Tuning an antibody Fv against a bacterial UPF0033 domain-containing protein

A cysteine at the end of a loop, just before a proline opens a helix, marks this site on a bacterial UPF0033 domain-containing protein. All structures here are computed, and every verdict on binding comes from assessing those modelled interfaces, with nothing measured.

Target: MGLAGCKIDSVVDITGKICPYTVMEVRDALKGIETGQVLEVITDYKPAATESIPNFCQKKKYPVEVIENSDATFRLLIKKEE

Starting Fv: VH: EVQLVESGGGLVQPGGSLRLSCAASGFTLSDYFISWVRQAPGKGLEWVASIYSSRGNIDYADSVKGRFTISADTSKNTAYLQMNSLRAEDTAVYYCARGDEANGALQLWGQGTLVTVSS VL: DIQMTQSPSSLSASVGDRVTITCRASQDIDDFLAWYQQKPGKAPKLLIYSADDLESGVPSRFSGSGSGTDFTLTISSLQPEDFATYYCQQLYNPPRTFGQGTKVEIK

In silico complex, binder last:
């Protein structure tokens, strides 16, 4: 089961942001949700969507799903874990 | 060959101005973070400024804000550091460096250009 | 501003020794940390990015570890060419500050 089928508890739009502000914004948004909740991240910066944010999630052991839209924007769904 | 070449360093009196250039070859400068990092004689590295010109992002160290301006000319594939109101403590070798677009780490460095601010 | 504190400021070691240099951030920077080597009269050279990823062409005796605030650069078996000053840099939030450096001398 992918995260795309889960309830989205919070959304952060970081369109226009580049590294390091992308991971910083994601981290701050995750502080605002509870364990088990899902954050949706919206970005137009491919290095963040495909490298920086997934690497951050992997190191935190947070499940992440990256969805590339047809307009070259990205949705990332991140489940906060302990 | 991928490289960065700094130029424009020299001797200048306090209160004076200099413009440093960072010419990129072998890659498109606007696709990367470009940073200026300086090193005073016998001292450590100090980050000065960065630009990501394709998105217009610019940041400065507090020690140079209001005095230094970083810019880029994509048609010349060159970044610049305009240094005004120079002080003795600005004396350093100035490096330009290319940062990775995902993590910002400075993977390519020029050889540096010396700026001496002295009476 | 995020302060980066390196330890030790200098050290001397013999060829073959395991050398450990630490870098402490004044706040959590996740893995946004790089390590550089600088030899006298030369520009710095990137060794490690993202705290623990080895830059291409860097010998495997170099490794990085840590996340958050405490980071370590390790040279598993010191070589004569490793005489240099080593710097960490945080890349999490501008100003993108460097540590003060660690000078490694070979005995």
């Amino acid at each position: 089961m992918g995260l795309a089928g889960c309830k989205i508890d919070s959304v952060v739009d970081i369109t226009g942001k580049i590294c390091p502000y992308t991971v910083m914004e994601v981290r701050d948004a995750l502080k605002g949700i509870e364990t088990g909740q899902v954050l949706e991240v919206i970005t137009d910066y491919k290095p963040a969507a495909t490298e920086s944010i997934p690497n951050f999630c992997q190191k935190k052991k947070y499940p992440v799903e990256v969805i590339e839209n047809s307009d070259a924007t990205f949705r990332l769904l991140i489940k906060k874990e302990e | 060959e991928v490289q960065l070449v700094e130029s424009g360093g020299g001797l200048v009196q306090p209160g004076g101005s200099l413009r440093l250039s960072c010419a990129a070859s072998g890659f498109t400068l606007s696709d990367y973070f470009i940073s200026w990092v300086r090193q005073a004689p016998g001292k450590g590295l100090e980050w000065v400024a960065s630009i990501y010109s394709s998105r217009g992002n610019i940041d400065y160290a507090d020690s140079v804000k209001g005095r230094f301006t970083i810019s880029a000319d994509t048609s010349k594939n060159t970044a610049y550091l305009q240094m005004n109101s120079l002080r003795a403590e600005d004396t350093a070798v100035y490096y330009c460096a290319r940062g990775d677009e995902a993590n910002g780490a400075l993977q390519l460095w020029g050889q540096g250009t010396l700026v001496t601010v002295s009476s | 501003d995020i302060q980066m504190t390196q330890s030790p400021s200098s050290l001397s070691a013999s060829v073959g020794d395991r050398v450990t240099i630490t870098c402490r951030a004044s706040q959590d920077i996740d893995d946004f940390l790089a390590w550089y080597q600088q030899k006298p009269g030369k520009a710095p050279k990137l060794l490690i990015y993202s705290a623990d990823d080895l830059e291409s062409g860097v010998p495997s005796r170099f490794s990085g570890s840590g996340s958050g605030t405490d980071f370590t650069l390790t040279i598993s078996s010191l070589q004569p060419e490793d005489f240099a000053t080593y710097y960490c840099q945080q890349l999490y939030n501008p100003p993108r500050t460097f540590g003060q450096g660690t000078k490694v001398e070979i005995k």

Numbering is sequential along each chain. Binder residues are marked VH or VL, and unmarked residues belong to the target. In the starting model, VH covers Ile18, Cys19 and Tyr45, while VL lies against helical Pro20, Val23 and Met24 and pairs acidic side chains with Arg27 and Lys59. Each variant is built on the baseline, the best design so far.

1. Re: VH Gly104Ile/VL Asn93Asp, the Fv is predicted to bind far more tightly, and this becomes the baseline. The glycine has no steady contact, whereas isoleucine packs against Cys19 and Pro20, plausibly filling a hydrophobic gap. VL position 93 lets go of Met24, which VL Phe32 picks up, and hydrogen bonds form from VH Tyr52 to Tyr45 and VL Arg96 to Tyr21. Neither substitution can be credited alone.

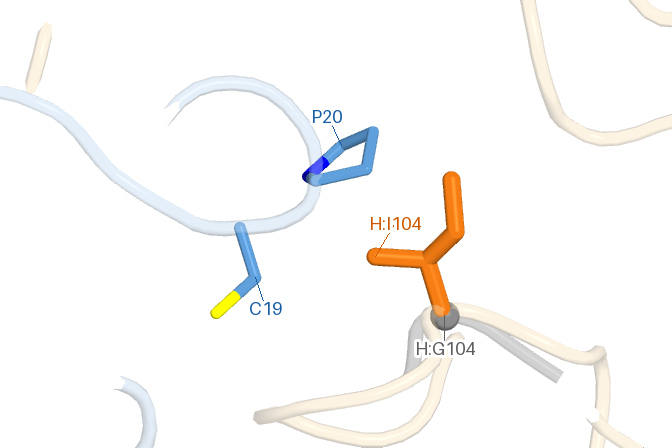
VH Gly104Ile beside Cys19 and Pro20, with the old residue gray, the new one orange and target residues blue. These views use one predicted model apiece and draw its polar contacts as dashes; a bond that most other predictions lack is treated as absent in the text.

2. Against the target, the VH Glu101Asn variant is expected to perform on par with the baseline, which stays. Both residues rest on Pro47 and make a backbone hydrogen bond with Tyr45, so the charge seems dispensable.

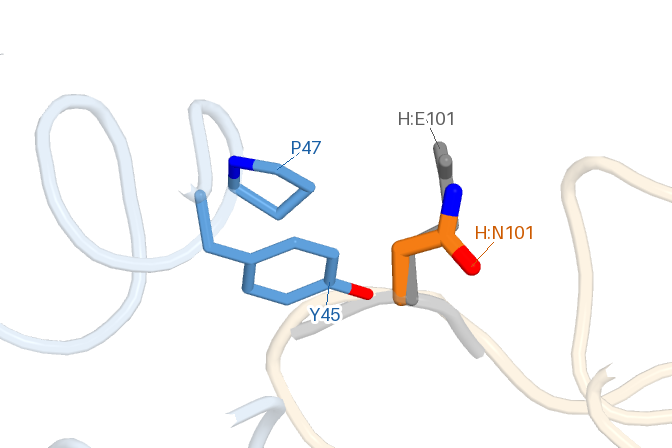
VH Glu101Asn with Tyr45 and Pro47.

3. If VL Leu91Ser/Tyr92Phe is introduced, binding is predicted to weaken sharply. In the baseline, VL Leu91 grazes Pro20 and Met24, and VL Tyr92 leans on Met24. The variant cannot be placed reliably, so lost hydrophobic support for CDR-L3 is only a guess.

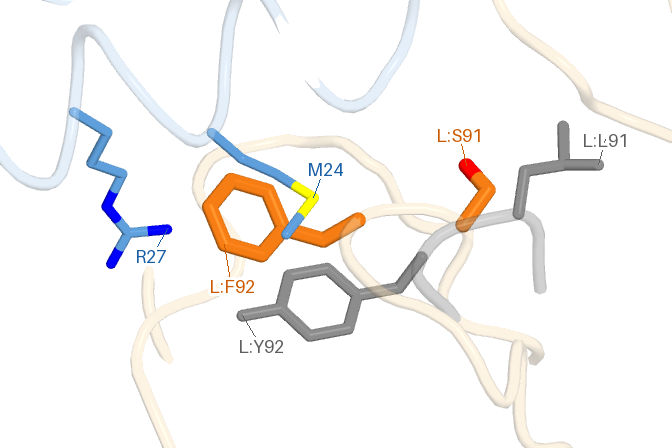
VL Leu91Ser/Tyr92Phe near Met24 and Arg27.

4. The binder with VH Tyr52Arg/Ile104Leu is a much weaker predicted hit than the baseline. A flexible cation replaces the ring that touches Ile18 and hydrogen-bonds to Tyr45, and the side chain over Cys19 and Pro20 branches differently. Either could spoil the fit, but there is no trustworthy pose to consult.

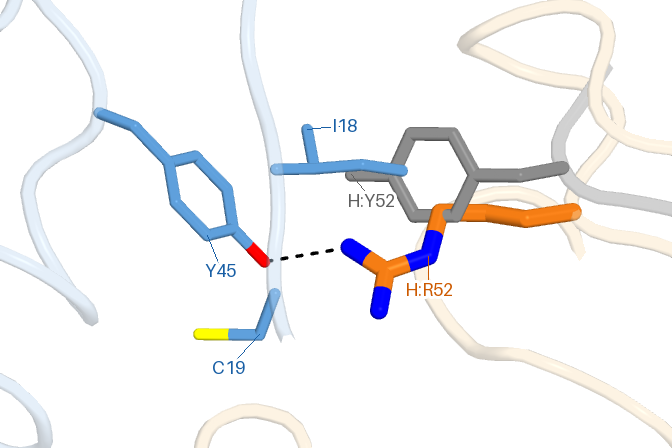
VH Tyr52Arg among Ile18, Cys19 and Tyr45.

5. VL Phe32Tyr/Tyr92Asn is a large loss for modelled binding. Beforehand, VL Phe32 spans Pro20, Val23, Met24 and Arg27, with VL Tyr92 also on Met24. Both replacements are more polar, which may suit this largely greasy helix face poorly, though the resulting pose is too uncertain to read.

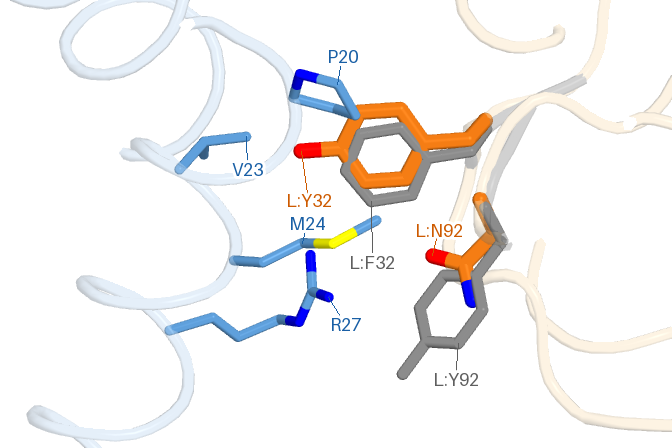
VL Phe32Tyr/Tyr92Asn laid onto the baseline pose, with Pro20, Val23, Met24 and Arg27.

6. Re: VH Glu101Asn/VL Asp31Glu, the prediction is tighter binding, and both are carried forward. VH position 101 keeps its Tyr45 and Pro47 contacts, while the longer acid at VL position 31 moves its salt bridge from Lys59 to Arg27. Since the VH substitution is neutral alone, the glutamate's reach probably makes the difference, by itself or in combination.

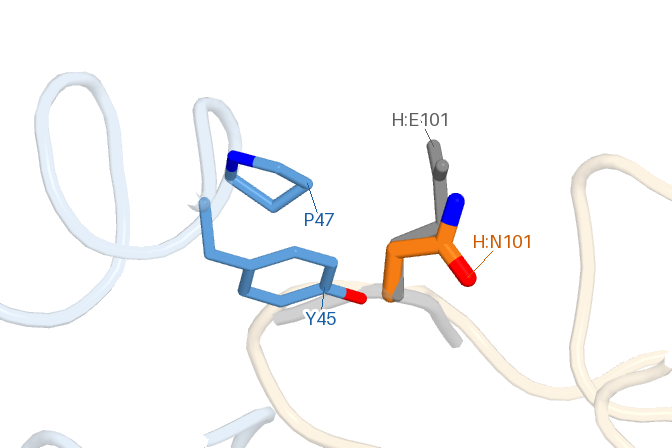
VH Glu101Asn next to Tyr45 and Pro47.

7. Against the target, the VH Asn57Val variant is predicted to perform better, and it becomes the baseline. Valine only brushes Ile18, where asparagine packs against it, and VH Arg55 loses its salt bridge to Asp44. These contacts don't explain the gain.

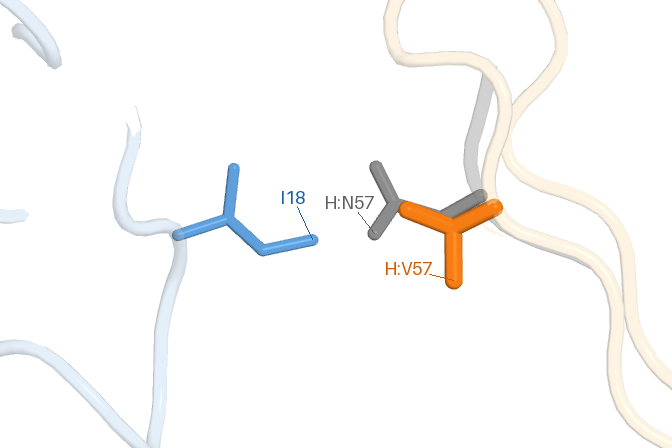
VH Asn57Val beside Ile18.

8. If VH Asn101Leu/VL Pro94Tyr is introduced, computed binding drops steeply. Leucine loses the backbone hydrogen bond to Tyr45 and most of the contact with Pro47, while VL position 94 skims Tyr21 either way. VH Ile104 also leaves Cys19, suggesting that CDR-H3 sits differently.

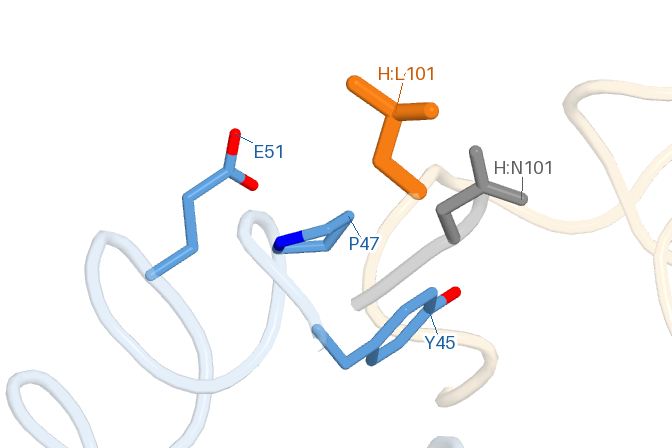
VH Asn101Leu with Tyr45, Pro47 and Glu51.

9. The binder with VH Asn101Tyr/VL Phe32Asp is modelled as a far weaker hit, with no dependable pose. The first substitution adds bulk by Tyr45 and Pro47. The second puts a charge where a ring covers Pro20, Val23 and Met24, and burying a carboxylate there would probably be costly.

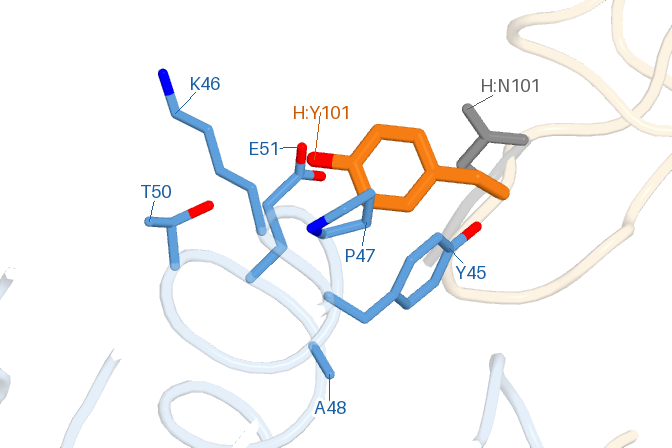
VH Asn101Tyr laid onto the baseline pose, near Tyr45, Pro47 and Glu51.

10. VH Ile104Thr/VL Phe32Tyr is a heavy loss for predicted binding. The smaller, more polar threonine keeps Cys19 but gives up Pro20. Tyrosine retains the phenylalanine's packing partners, although the hydrogen bond that VL Asp93 makes to Tyr21 in the current baseline disappears. This pair alone can't apportion the blame.

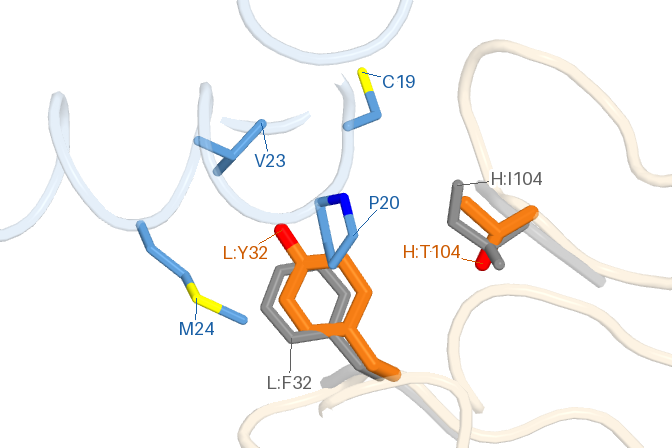
VH Ile104Thr/VL Phe32Tyr with Cys19, Pro20, Val23 and Met24.

11. Re: VL Phe32Tyr by itself, the Fv is expected to bind far more loosely. The ring stays on Pro20 but comes off Val23 and Met24, and VL Asp93 again loses Tyr21. A single added hydroxyl is enough, presumably because this nonpolar patch offers it neither room nor a good partner.

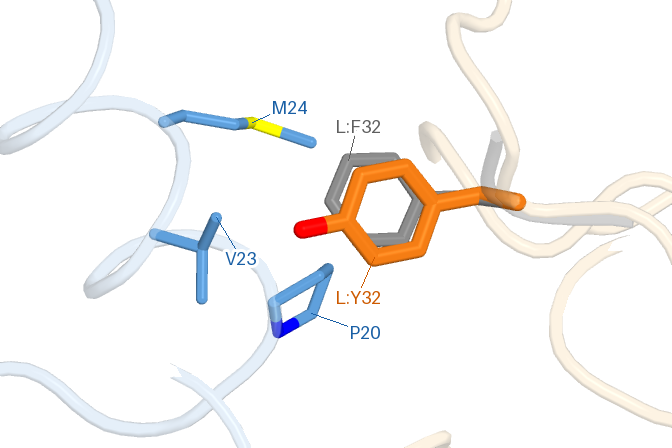
VL Phe32Tyr facing Pro20, Val23 and Met24.

12. Against the target, the VH Tyr52Met/VL Arg96Tyr variant is predicted to perform worse than the baseline. Methionine still lies against Ile18 and Tyr45 but lacks the hydrogen bond, and the new tyrosine merely grazes Tyr21 where arginine bonds to it. VH Phe33 also slips off Ile18 and VH Ile104 off Cys19, so looser packing may contribute.

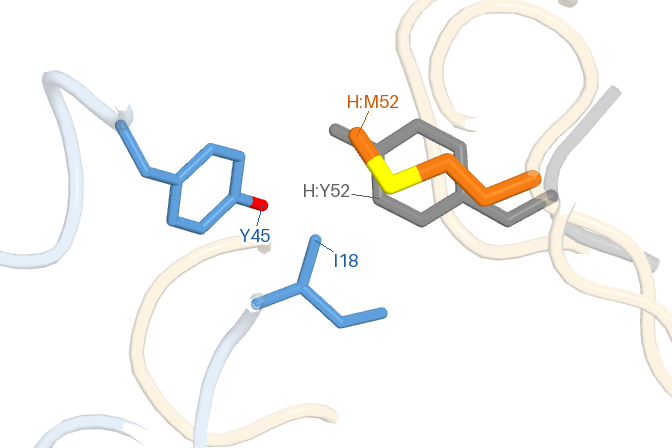
VH Tyr52Met beside Ile18 and Tyr45.

13. If VL Asp30Tyr/Arg96Asn is introduced, binding is expected to weaken greatly. Tyrosine touches Met24 and Arg27 but cannot replace the aspartate's salt bridge to Arg27, and the short asparagine loses Tyr21. Added packing apparently fails to repay the lost polar pairings, though VH Ala102 also leaves Glu51 and Ser52.

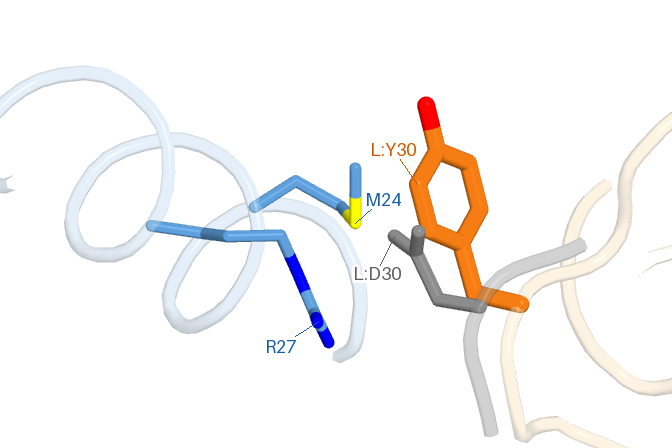
VL Asp30Tyr with Met24 and Arg27.

14. The binder with VH Asn101Asp/VL Tyr92Phe is a much weaker computed hit. Both positions keep their contacts, but the aspartate sits near the like charge of Glu51, and VH Ile104 loses Cys19. Repulsion is plausible, yet glutamate here matches asparagine in variant 2, so it would have to depend on where the shorter acid holds its charge. The missing VL hydroxyl could also matter.

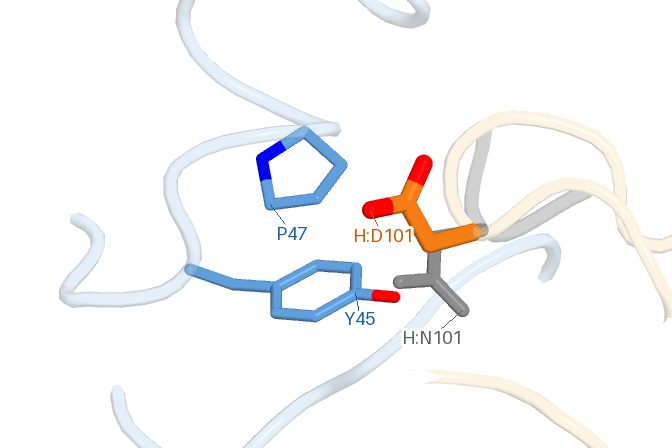
VH Asn101Asp beside Tyr45 and Pro47.

15. VH Tyr52Phe/VL Pro94Phe is predicted to be binding-neutral and is not kept. VH Phe52 holds Ile18 but drops Tyr45, while VL position 94 still only skims Tyr21. VL Asp93 and VL Arg96 both lose their hydrogen bonds to Tyr21, which argues against blaming earlier losses on those bonds alone.

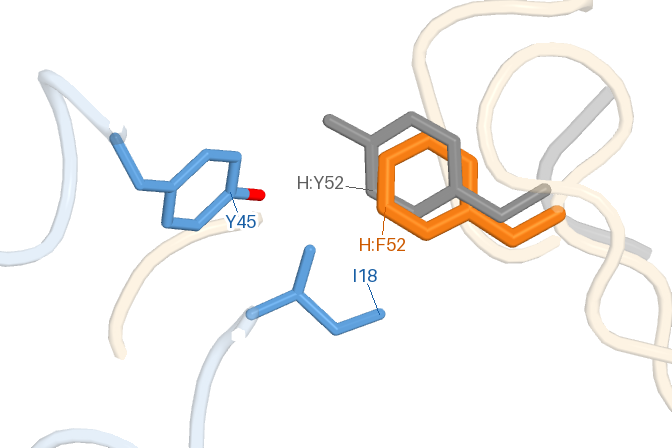
VH Tyr52Phe with Ile18 and Tyr45.

16. Re: VH Phe33Lys/Ile104Val, modelled binding is about that of the baseline, which stands. Lysine keeps little of the ring's contact with Ile18, but valine still covers Cys19 and Pro20, and VH Ala102 gains Pro47. Valine is nonpolar and beta-branched like isoleucine, which may be why it fits.

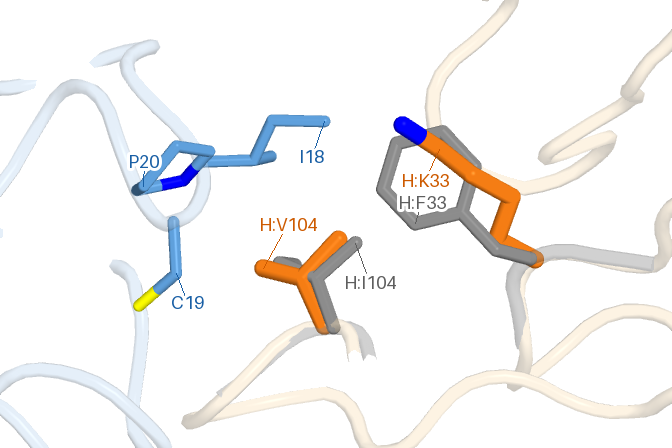
VH Phe33Lys/Ile104Val near Ile18, Cys19 and Pro20.

17. Against the target, the VH Asp100Thr/VL Phe32Tyr variant is expected to perform far worse. Threonine removes a like charge near Glu51 and makes no lasting contact. Tyrosine keeps Pro20, Val23 and Met24, but VH Ile104 leaves Cys19 and hydrogen bonds to Tyr21 and Tyr45 go. Given variant 11, the tyrosine could account for the loss and mask any benefit from the threonine.

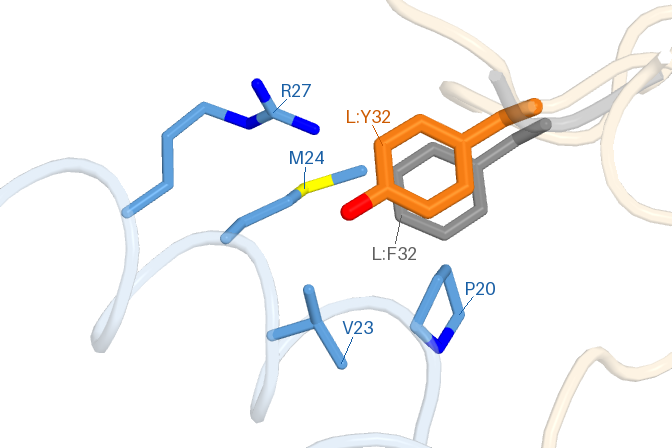
VL Phe32Tyr among Pro20, Val23, Met24 and Arg27.

18. If VH Arg55Gln/Asp100Glu is introduced, predicted binding falls a long way. Glutamine touches Ile18 but misses Tyr45, whereas the longer arginine spans both. Glutamate no longer sits close to Glu51 and finds no steady partner. VH Tyr52 loses its hydrogen bond and VH Ile104 its Cys19 contact, suggesting a wider shift that either substitution could cause.

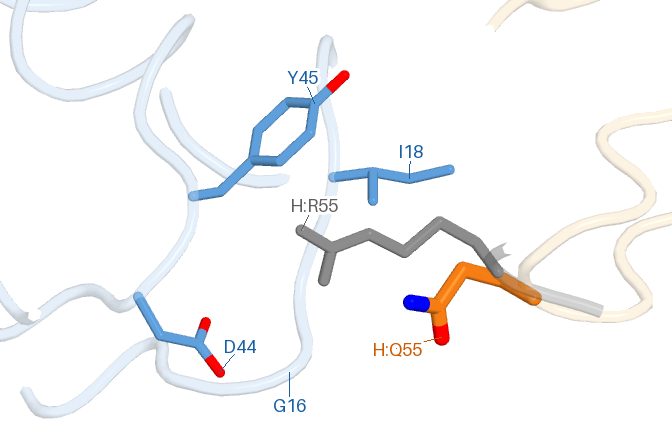
VH Arg55Gln with Gly16, Ile18, Asp44 and Tyr45.

The best design overall is variant 7, carrying VH Asn57Val/Glu101Asn/Gly104Ile and VL Asp31Glu/Asn93Asp. Its interface is modelled with confidence, and it is predicted to bind far better than the start.

Final Fv: VH: EVQLVESGGGLVQPGGSLRLSCAASGFTLSDYFISWVRQAPGKGLEWVASIYSSRGVIDYADSVKGRFTISADTSKNTAYLQMNSLRAEDTAVYYCARGDNANIALQLWGQGTLVTVSS VL: DIQMTQSPSSLSASVGDRVTITCRASQDIDEFLAWYQQKPGKAPKLLIYSADDLESGVPSRFSGSGSGTDFTLTISSLQPEDFATYYCQQLYDPPRTFGQGTKVEIK

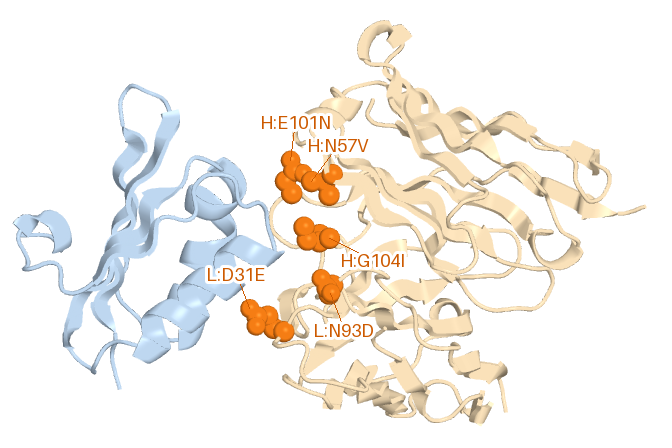
The final complex, with the target pale blue, the binder pale orange and side chains that differ from the start as orange spheres.

The predictions favor a snug nonpolar center. That means phenylalanine at VL 32 over Pro20, Val23 and Met24, and isoleucine or perhaps valine at VH 104 over Cys19 and Pro20, with VL Tyr92 on Met24. For Ile18 and Tyr45 they favor an aromatic ring at VH 52 and arginine at VH 55, plus valine at VH 57 for reasons the contacts leave open. At VH 101, asparagine or glutamate preserves the backbone bond to Tyr45. Around the edge, the best model pairs acids at VL 30 and 31 with Arg27, and acids at VL 52 and 53 with Lys59, while the hydrogen bonds to Tyr21 look negotiable.

The clearest thing to avoid is a polar group at VL 32, even tyrosine's hydroxyl. On evidence from paired substitutions only, the predictions also disfavor leucine, tyrosine or aspartate at VH 101, replacing VL Asp30 or VL Tyr92, and changes that pull VH Ile104 off Cys19.